# Reshaping a minibinder against a Pyrobaculum protease

The surface this binder covered was built mostly from strands and loops. It ran from a cleft lined with histidine, serine and cysteine, along an exposed strand flanked by charged side chains, to a largely hydrophobic patch beside a threonine-bearing loop. It belonged to a conjectural protease from Pyrobaculum, of which this sequence may be a single domain.

Target sequence: MPKPGLARLGAISALVLAAAAYGLSLTDRWNDLAGGVQIEVGYDQTPDRYFTVGYCSLGVAVYWYESGSRVFGYLTAGHCTNSQYQDAVYQPYRNLNVGDNNYIGTVIRDSYYSGTTPVIDAALIKIEASSRTVRPWIATSAVGFQTDALVNWYYTIVNAPQDPGGSRYSKLGYRCGYDWGLKIDKVTYVIDENGIIALVYRLIKDGGGRINACQGDSGGPVFYMWSQRIDSMVVYYANVLGLIKGVNDVSNPTAIYVTPIDEALNRLQVYLYTL

Starting minibinder, 94 residues: MDDRDRRKGKGNSAYPLQRVRELDIEELIEALKENLARLKAEKRRLEREMRKAGGRDREELERELAKVEKSIKYAEEFLEEVEEEKAEERRRRR

This is the structural model for those sequences.
């Protein structure tokens, strides 16, 4: 039974409360995958020697075609991957105490280690685990600053964003969670600690101040959220802007840098998976 | 030690690097020139290695050389675009 006041709450508040009812956090195992959940990326250097590249966030669902059949995957940040060995991806992390080790797929392409300048910091994960379903969803949080809060999902209906300067955006990363009220103040180039130069949007908080972003949020979605009432339900949507790349200052982030989604889709030759 | 081992051991963190620094147009040009110089040095190294190699080893080096040449071409084209943008900025400031 829907609560009488839910339609009067902002779309974010109502969705966040509904997500709490499912008991999943961004760091749980998700059989129905969604953008923003924790992943681990790693590789086997030899059969007996596994290395973790890092813990990052799942971005947005995509698809492409292989031999006439539609194939599904996710984007994440390219800097979450390695340049020499094929990466395996685990959700939420590699766990040898479960039968499939939480394996979900492999990194099959990236636009980060291309040797070009500038790069587009993105990578493509092909989902290969039959126990996982690719959904056109972005997870969300009940309270914007709780990284472990249960989330529901938004339908991604995107289009690549058409007004990068007019809208206010939200971000979701698995470790620091949700934030909102972000505006694009320029398109620019950044150099990261690997010495790689990338094209990005710079986003700052409307009204200024600290952004709730941290290490581990890499690859998570940045999006414009909206909603509409359909019959007695409020349905929530996300127009994808891009993927989290980095911040200006890890100790006091006042700017977040975002890989443009349209560039990522083009370089990786994939389509955004939407309703 | 490959880039993966060096990267993984750097900062000793399982959270990949998140800090970035913006480049202004003059810094971007300098970074592109430095990158281009590195690529051209790598091309010369591969050409020297190819003079010593035969058979399968030479074929592998030829593939690597083709990748480096493609990267040089892209970098040269982008540098030209950025230098034109700088010239436009100087005209507007006058």
């Amino acid at each position: 039974m829907p609560k009488p006041g839910l339609a009067r709450l902002g779309a974010i508040s109502a969705l966040v409360l509904a997500a709490a009812a499912y008991g999943l956090s961004l760091t749980d195992r998700w059989n129905d995958l969604a953008g923003g959940v924790q992943i681990e990326v790693g590789y086997d250097q030899t059969p007996d020697r596994y290395f973790t590249v890092g813990y990052c966030s799942l971005g947005v669902a995509v698809y492409w075609y292989e031999s006439g059949s539609r194939v599904f995957g996710y984007l994440t940040a390219g800097h979450c991957t390695n340049s020499q060995y094929q990466d395996a991806v685990y959700q939420p992390y590699r766990n040898l105490n479960v039968g499939d080790n939480n394996y979900i797929g492999t990194v099959i392409r990236d636009s980060y280690y291309s040797g070009t300048t500038p790069v587009i910091d993105a990578a493509l994960i092909k989902i290969e685990a039959s126990s996982r379903t690719v959904r056109p969803w972005i997870a969300t949080s009940a309270v914007g600053f709780q990284t472990d809060a249960l989330v529901n999902w938004y339908y991604t209906i995107v289009n690549a964003p058409q007004d990068p300067g007019g809208s206010r955006y939200s971000k979701l990363g698995y470790r620091c969670g949700y934030d909102w009220g972000l505006k694009i103040d320029k398109v620019t180039y950044v150099i990261d600690e690997n010495g790689i130069i990338a094209l990005v949007y710079r986003l700052i908080k409307d009204g200024g101040g600290r952004i709730n972003a941290c290490q581990g949020d890499s690859g998570g979605p940045v999006f414009y959220m909206w909603s509409q009432r359909i019959d007695s339900m409020v349905v929530y949507y996300a127009n994808v802007l891009g993927l989290i790349k980095g911040v200006n200052d890890v100790s006091n982030p006042t700017a977040i840098y975002v890989t443009p989604i349209d560039e990522a889709l083009n370089r990786l030759q994939v389509y955004l998976y939407t309703l | 030690m490959d880039d993966r081992d060096r990267r993984k051991g750097k900062g000793n963190s399982a959270y990949p690097l998140q800090r970035v620094r913006e480049l202004d147009i003059e810094e971007l040009i300098e970074a592109l020139k430095e990158n281009l110089a590195r690529l051209k040095a790598e091309k010369r190294r591969l050409e020297r290695e190819m003079r010593k190699a035969g058979g399968r080893d030479r074929e592998e080096l030829e593939r690597e050389l083709a990748k480096v040449e493609k990267s040089i071409k892209y970098a040269e084209e982008f540098l030209e675009e950025v230098e034109e943008e700088k010239a436009e900025e100087r005209r507007r400031r006058r």

At the start, binder residues 14 to 17 lay across the cleft, residues 18 to 22 formed a strand paired with the target's backbone, and two helices rested around the target's Thr117 and Tyr189. All structures here were modelled, so every effect on binding is a prediction rather than a measurement. Each design added a few swaps to the best one so far, called the baseline.

## Design 1: Arg21Trp and Asn35Val

Modelled in complex with the target, the variant with Arg21Trp and Asn35Val was seemingly a stronger binder than the starting design. Arg21, on the binder's strand, had lain against the target's Ile191 and paired with its backbone. Tryptophan did the same and also reached Asp192 and Glu193, so its broad ring may have helped by covering more surface.

In the binder's first helix, Val35 gave up asparagine's hydrogen bond to the target's Thr117 and only grazed Ile197. The two effects could not be separated, and both swaps entered the baseline.

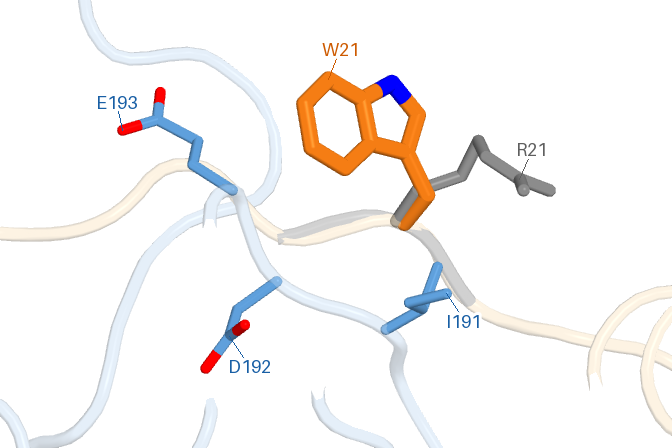
Arg21Trp beside Ile191, Asp192 and Glu193, with the old side chain in gray, the new one in orange and target residues in blue. Each close-up shows one of several predicted models, with close polar atoms joined by dashes; the text goes by what most predictions agree on, which may be fewer bonds.

## Design 2: Arg4Asp, Lys8Asp and Phe78Val

Together, Arg4Asp, Lys8Asp and Phe78Val were expected to weaken binding. Binder positions 4 and 8 had no lasting contact with the target before or after. Phe78, in the second helix, had rested on the target's Thr117, Pro118 and Tyr189, whereas valine missed Thr117, and the binder shifted. The smaller side chain may have supported the helix less well, though the charge reversals could also have mattered. The baseline stayed as it was.

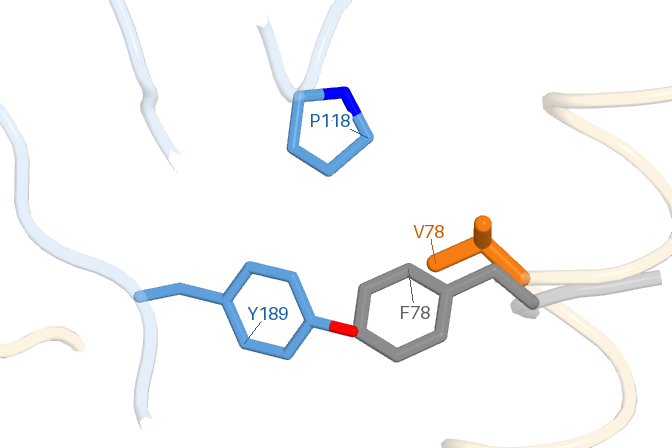
Phe78Val near the target's Pro118 and Tyr189, with the old binder laid onto the new pose.

## Design 3: Tyr15His and Phe78Met

The predicted result for Tyr15His with Phe78Met was a large loss of binding. The binder's Tyr15 had nestled among the target's Tyr55, Arg175 and Gln215, where a large ring could meet both an aromatic neighbour and long polar side chains. The variant could not be placed reliably, so its contacts were unknown. Replacing large aromatics at two separate sites plausibly removed too much packing, and neither swap was kept.

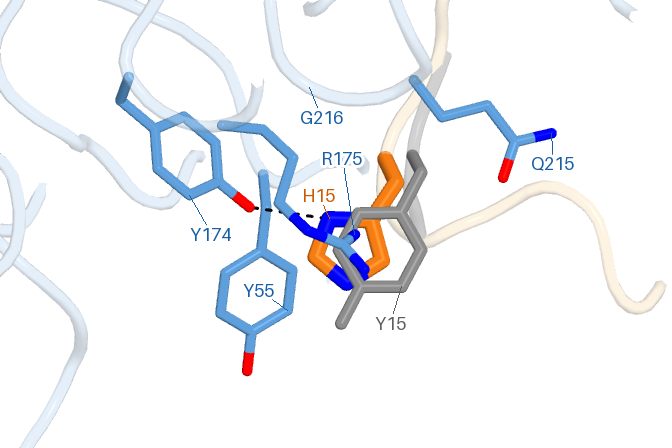
Tyr15His among the target's Tyr55, Tyr174, Arg175 and Gln215.

## Design 4: Asn12Leu, Leu23Ala and Phe78Ile

With Asn12Leu, Leu23Ala and Phe78Ile, computed binding was much weakened relative to the baseline. The binder's Asn12 had only brushed the target's Gln215, but Leu23 had leaned on the target's Ile191 and paired with the backbone of Tyr189. Alanine offers little of leucine's hydrophobic bulk, and isoleucine lacks the flat face of Phe78. Either might have hurt, but no trustworthy pose emerged to show which. The swaps were dropped.

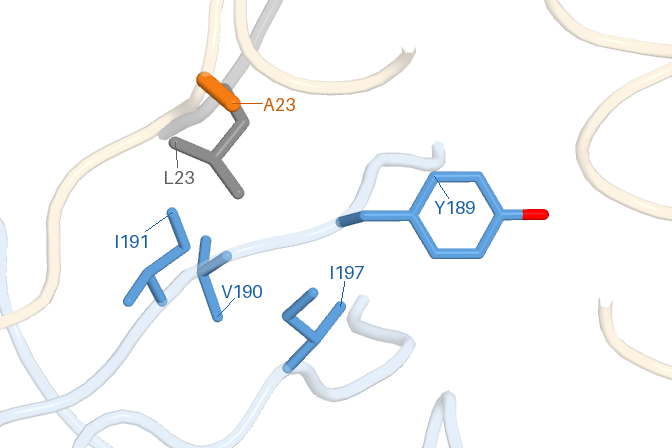
Leu23Ala beside the target's Tyr189, Val190, Ile191 and Ile197.

## Design 5: Val20Leu and Glu22Leu

Val20Leu and Glu22Leu weakened predicted binding to the target. Leu20 retained valine's contacts with the target's Val190, Asp192 and Tyr257 and added Lys245 and Gly246. The binder's Glu22, however, had formed salt bridges with the target's Lys186 and Arg202 and a hydrogen bond to Tyr257, while leucine there touched only Thr188. The extra packing apparently did not make up for those polar interactions, and the baseline held.

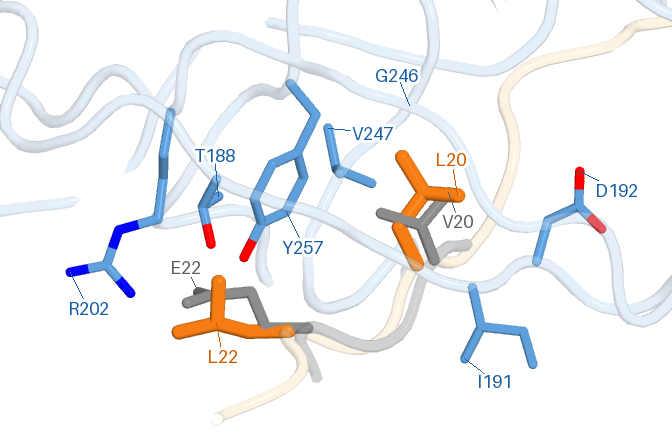
Val20Leu and Glu22Leu with the target's Thr188, Asp192, Arg202, Gly246 and Tyr257.

## Design 6: Leu17Tyr, Leu23Val and Arg38Leu

The modelled variant carrying Leu17Tyr, Leu23Val and Arg38Leu appeared to be a far weaker binder. Leu17 had fitted against the target's Cys214, Gln215, Gly246 and Val247, a space that may have been too tight for tyrosine. Valine shortened the binder side chain that had met the target's Ile191, while the binder's Arg38 had had no stable partner. With no reliable placement for the variant, these explanations remained guesses, and nothing carried forward.

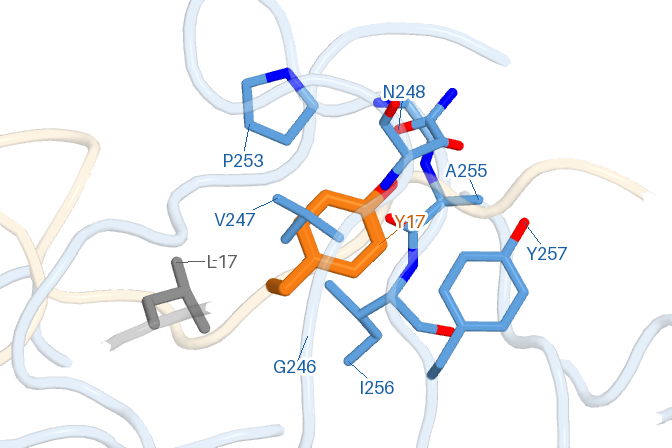
Leu17Tyr near the target's Gly246, Val247, Asn248 and Tyr257, with the variant laid onto the earlier design's pose.

## Design 7: Arg4Ser and Ala31Phe

Arg4Ser and Ala31Phe were expected to weaken binding sharply. Binder position 4 had no consistent contact in either form. Ala31, in the first helix, had just skimmed the target's Ile197, and phenylalanine pressed on both Ile191 and Ile197. But the binder moved, with its Leu17 leaving the target's Gln215 and its Gln18 no longer packing against His79 and Asp192. The ring may have acted as a wedge, gaining local contact at the expense of the wider fit. Both swaps were discarded.

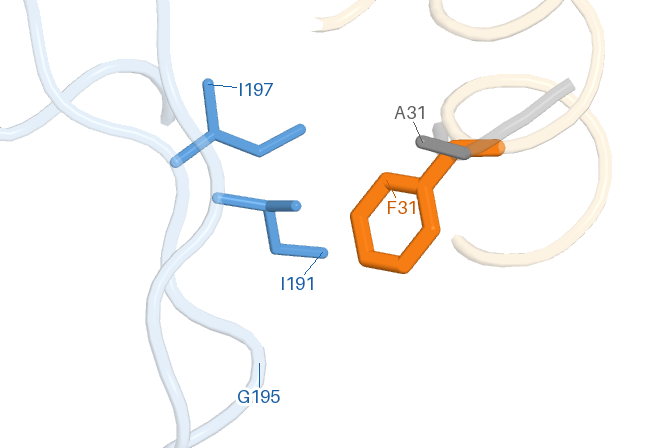
Ala31Phe beside the target's Ile191, Gly195 and Ile197.

## Design 8: Pro16Lys and Arg19Gln

The computed binding call for Pro16Lys with Arg19Gln was a gain. Pro16 had sat in the cleft against the target's Gly54, Cys56 and His79. Lysine kept that packing, added Cys80 and hydrogen-bonded to the backbone of Val53. Its own backbone also bonded to those of the target's Tyr55, Gly216, Asp217 and Ser218. Unlike proline, lysine has a backbone NH and a long, flexible side chain, which may have suited a cleft rich in exposed backbone groups.

The binder's Gln19 traded arginine's bond to the backbone of the target's Asn248 for one to Val250, while resting against Asn248. Nearby, the binder's Gln18 gained hydrogen bonds to the target's His79, Tyr112 and Asp192. Both swaps joined the baseline.

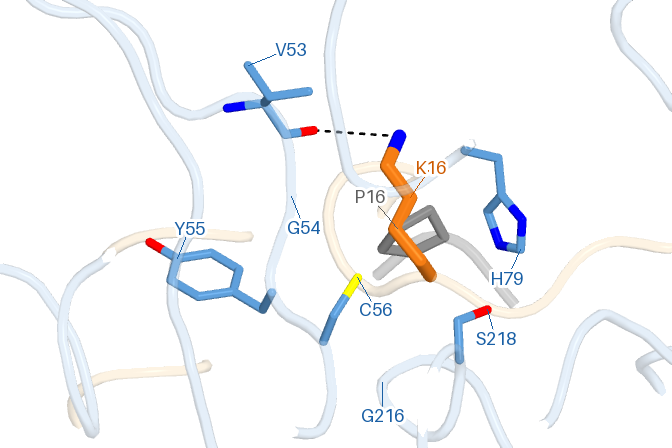
Pro16Lys among the target's Val53, Gly54, Tyr55, Cys56, His79, Gly216 and Ser218.

## Design 9: Arg6Ala, Tyr74Ser and Glu80Ala

With Arg6Ala, Tyr74Ser and Glu80Ala, predicted binding improved on the baseline. Tyr74, in the binder's second helix, had lain against the target's Thr116, and serine instead hydrogen-bonded to the backbone of Thr117. A small polar group may have matched this loop better than a bulky ring. Binder positions 6 and 80 made no persistent contact, though indirect effects remained possible. All three swaps were kept.

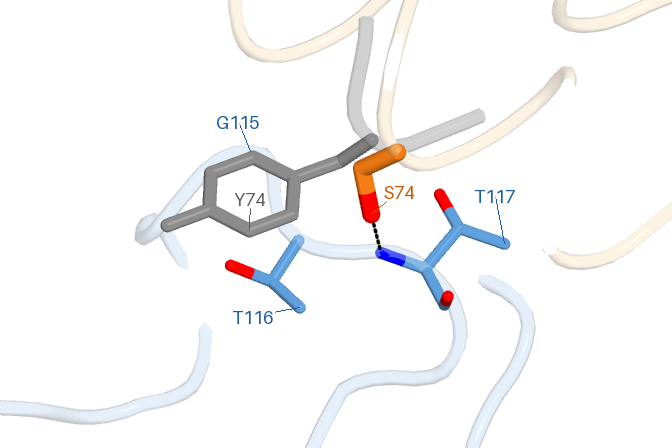
Tyr74Ser beside the target's Gly115, Thr116 and Thr117.

## Design 10: Arg7Gly, Gly11Asn and Val35Gln

Arg7Gly, Gly11Asn and Val35Gln strengthened modelled binding to the target. Gln35 exchanged valine's faint touch on the target's Ile197 for a hydrogen bond to Thr117, restoring the kind of link the original asparagine had made. Binder position 7 had no regular partner either way, and Asn11 lost glycine's slight contact with the target's Gln215. The restored bond was the most visible explanation, although it was not tested alone. This design became the baseline.

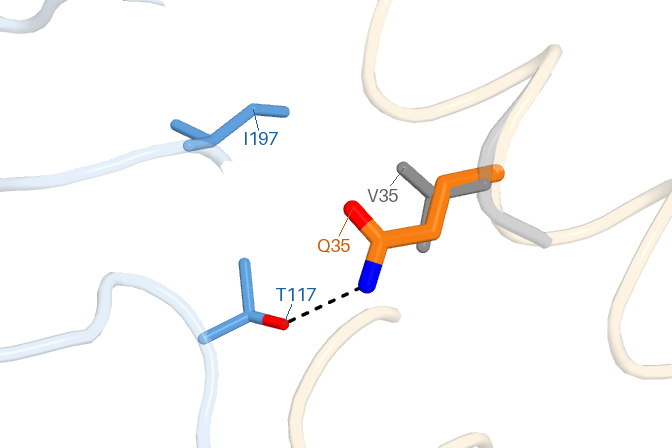
Val35Gln with the target's Thr117 and Ile197.

## Design 11: Asp2Met and Gln19Leu

In the modelled complex, the Asp2Met and Gln19Leu variant seemed about the same as a binder. Position 2 never settled on the target. Leu19 lost glutamine's hydrogen bond to the backbone of the target's Val250, but lay against Glu193 as well as Asn248. Packing may have roughly repaid the lost bond, and the baseline was retained.

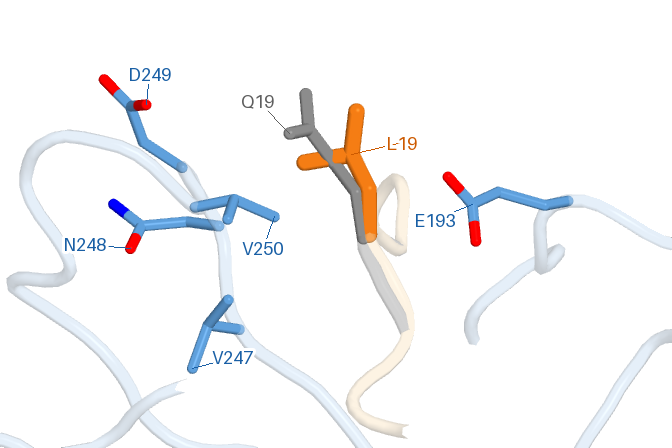
Gln19Leu near the target's Glu193, Asn248, Asp249 and Val250.

## Design 12: Lys16Gln, Ala31Gln and Leu32Lys

Lys16Gln, Ala31Gln and Leu32Lys were expected to weaken binding greatly. Gln16 preserved the backbone pairing in the cleft but lost lysine's contacts with the target's Val53 and Gly54. In the binder's first helix, Gln31 found no steady partner, and Lys32 gave up leucine's packing against the target's Ile197, only grazing Thr117. The binder's Gln35 and Ser71 also lost their bonds to the target's Thr117 and Gly115, respectively.

Polar side chains probably suited the hydrophobic Ile197 poorly, but the change in the cleft could have shared the blame. None of the swaps was adopted.

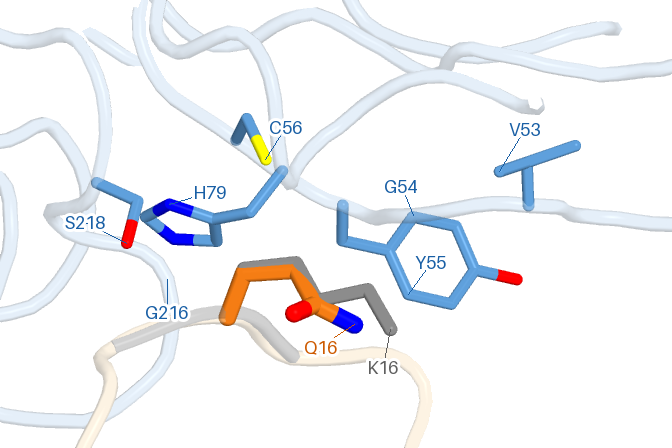
Lys16Gln among the target's Val53, Gly54, Tyr55, Cys56, His79 and Ser218.

## Design 13: Val20Glu, Trp21Ile and Glu22Tyr

The prediction for Val20Glu, Trp21Ile and Glu22Tyr was essentially no change in binding. Tyr22 lost the salt bridges to the target's Lys186 and Arg202, lying against Lys186 and Thr188, and Ile21 contacted only the target's Ile191. Glu20 formed a new salt bridge with the target's Lys245, despite sitting near the like-charged Asp192. That bridge may have offset the losses, though the contacts did not fully explain the tie. The baseline stood.

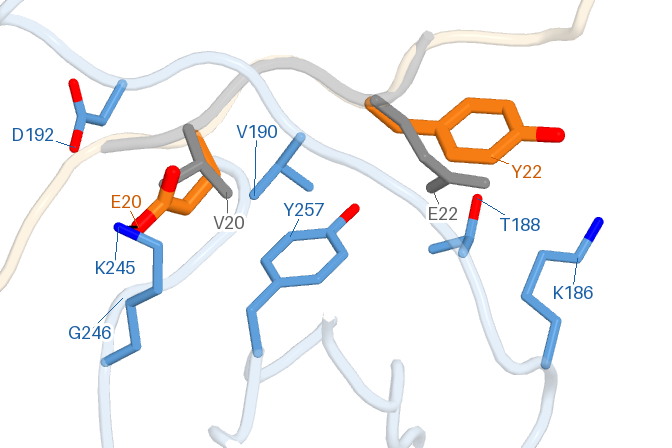
Val20Glu and Glu22Tyr with the target's Lys186, Thr188, Asp192, Lys245 and Tyr257.

## Design 14: Arg4Ala, Gln19Trp and Glu22Asp

With Arg4Ala, Gln19Trp and Glu22Asp, computed binding was about level with the baseline. Though shorter than glutamate, Asp22 still reached the target's Lys186, Arg202 and Tyr257. Trp19 spread across the target's Glu193, Asn248, Asp249 and Val250. In this baseline the binder's Arg4 had a salt bridge to the target's Glu40 and contacts with Tyr93 and Arg94, all of which alanine lost. Either these mattered little or the other swaps compensated, and the baseline was again left alone.

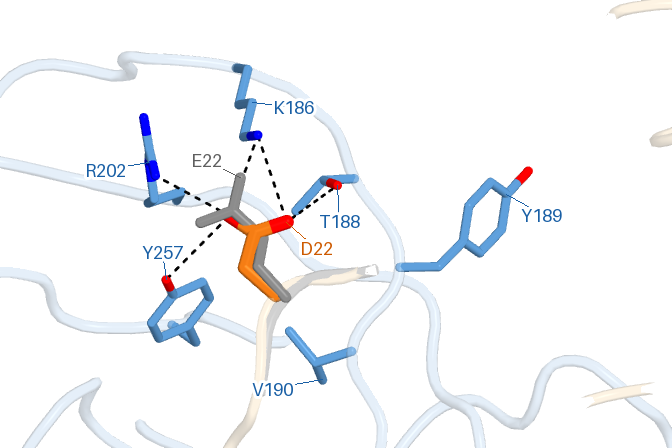
Glu22Asp beside the target's Lys186, Thr188, Arg202 and Tyr257.

## Design 15: Gln18His, Val20Ile and Glu22Gln

Gln18His, Val20Ile and Glu22Gln reduced predicted binding to the target. His18 kept glutamine's hydrogen bonds to the target's Asp192 and Lys245 but lost those to His79 and Tyr112. Ile20 added packing along the target's Lys245 to Val247, while neutral Gln22 hydrogen-bonded to Arg202 and Tyr257 without any salt bridge. The binder's Leu23 also lost its backbone pairing with the target's Tyr189. As in design 5, added bulk seemed a poor trade for polar interactions, and the swaps were set aside.

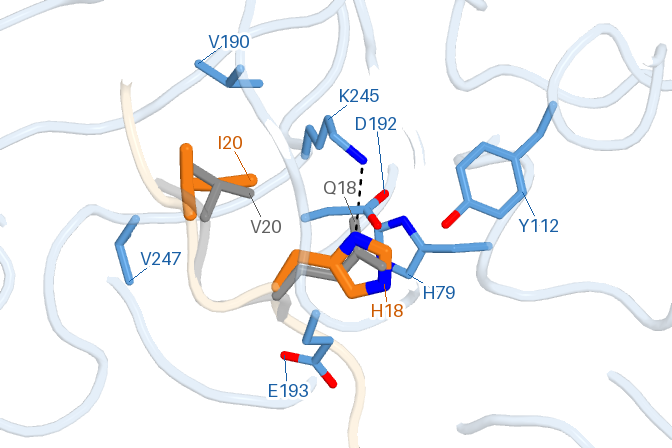
Gln18His and Val20Ile among the target's His79, Tyr112, Val190, Asp192, Lys245 and Val247.

## What this target wants from a binder

Design 10 was the best overall, with a confidently modelled interface and far better predicted binding than the start. Relative to the starting sequence, it carried Arg6Ala, Arg7Gly, Gly11Asn, Pro16Lys, Arg19Gln, Arg21Trp, Asn35Gln, Tyr74Ser and Glu80Ala.

Final sequence: MDDRDAGKGKNNSAYKLQQVWELDIEELIEALKEQLARLKAEKRRLEREMRKAGGRDREELERELAKVEKSIKSAEEFLAEVEEEKAEERRRRR

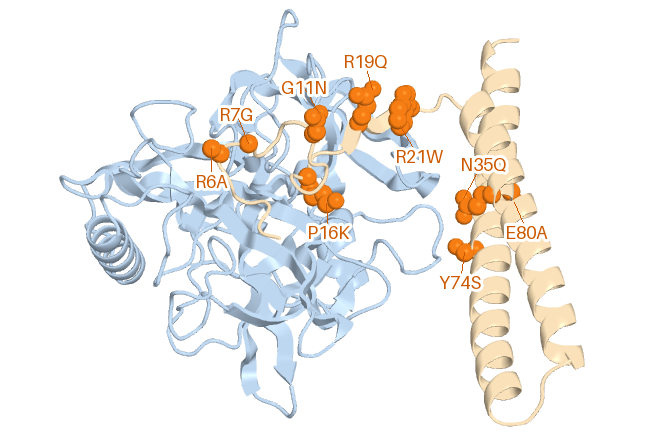
The whole final complex, with the target in pale blue, the binder in pale orange and side chains that differ from the start as orange spheres.

Because swaps always came in groups, preferences at single positions were inferences. Binder residues 14 to 23 carried most of the interface, much of it through backbone pairing. There the predictions favored tyrosine at 15, lysine at 16, leucine at 17 and 23, a hydrogen-bonding glutamine at 18 and a broad tryptophan at 21. They also favored compact valine at 20 with an acid at 22 facing the target's Lys186 and Arg202. Losing that acid was tolerated only in the design that put glutamate at 20. Position 19 accepted varied side chains.

On the binder's helices, the predictions favored small alanine at 31 and hydrophobic leucine at 32 near the target's Ile197. Around the target's Thr117, they favored hydrogen-bonding side chains at binder positions 35 and 74 and an aromatic ring at 78. The changes to avoid, all found in designs predicted to bind much more weakly, were enlarging position 17 or 31, shrinking 15 or 23, putting a charge at 32 and replacing Phe78.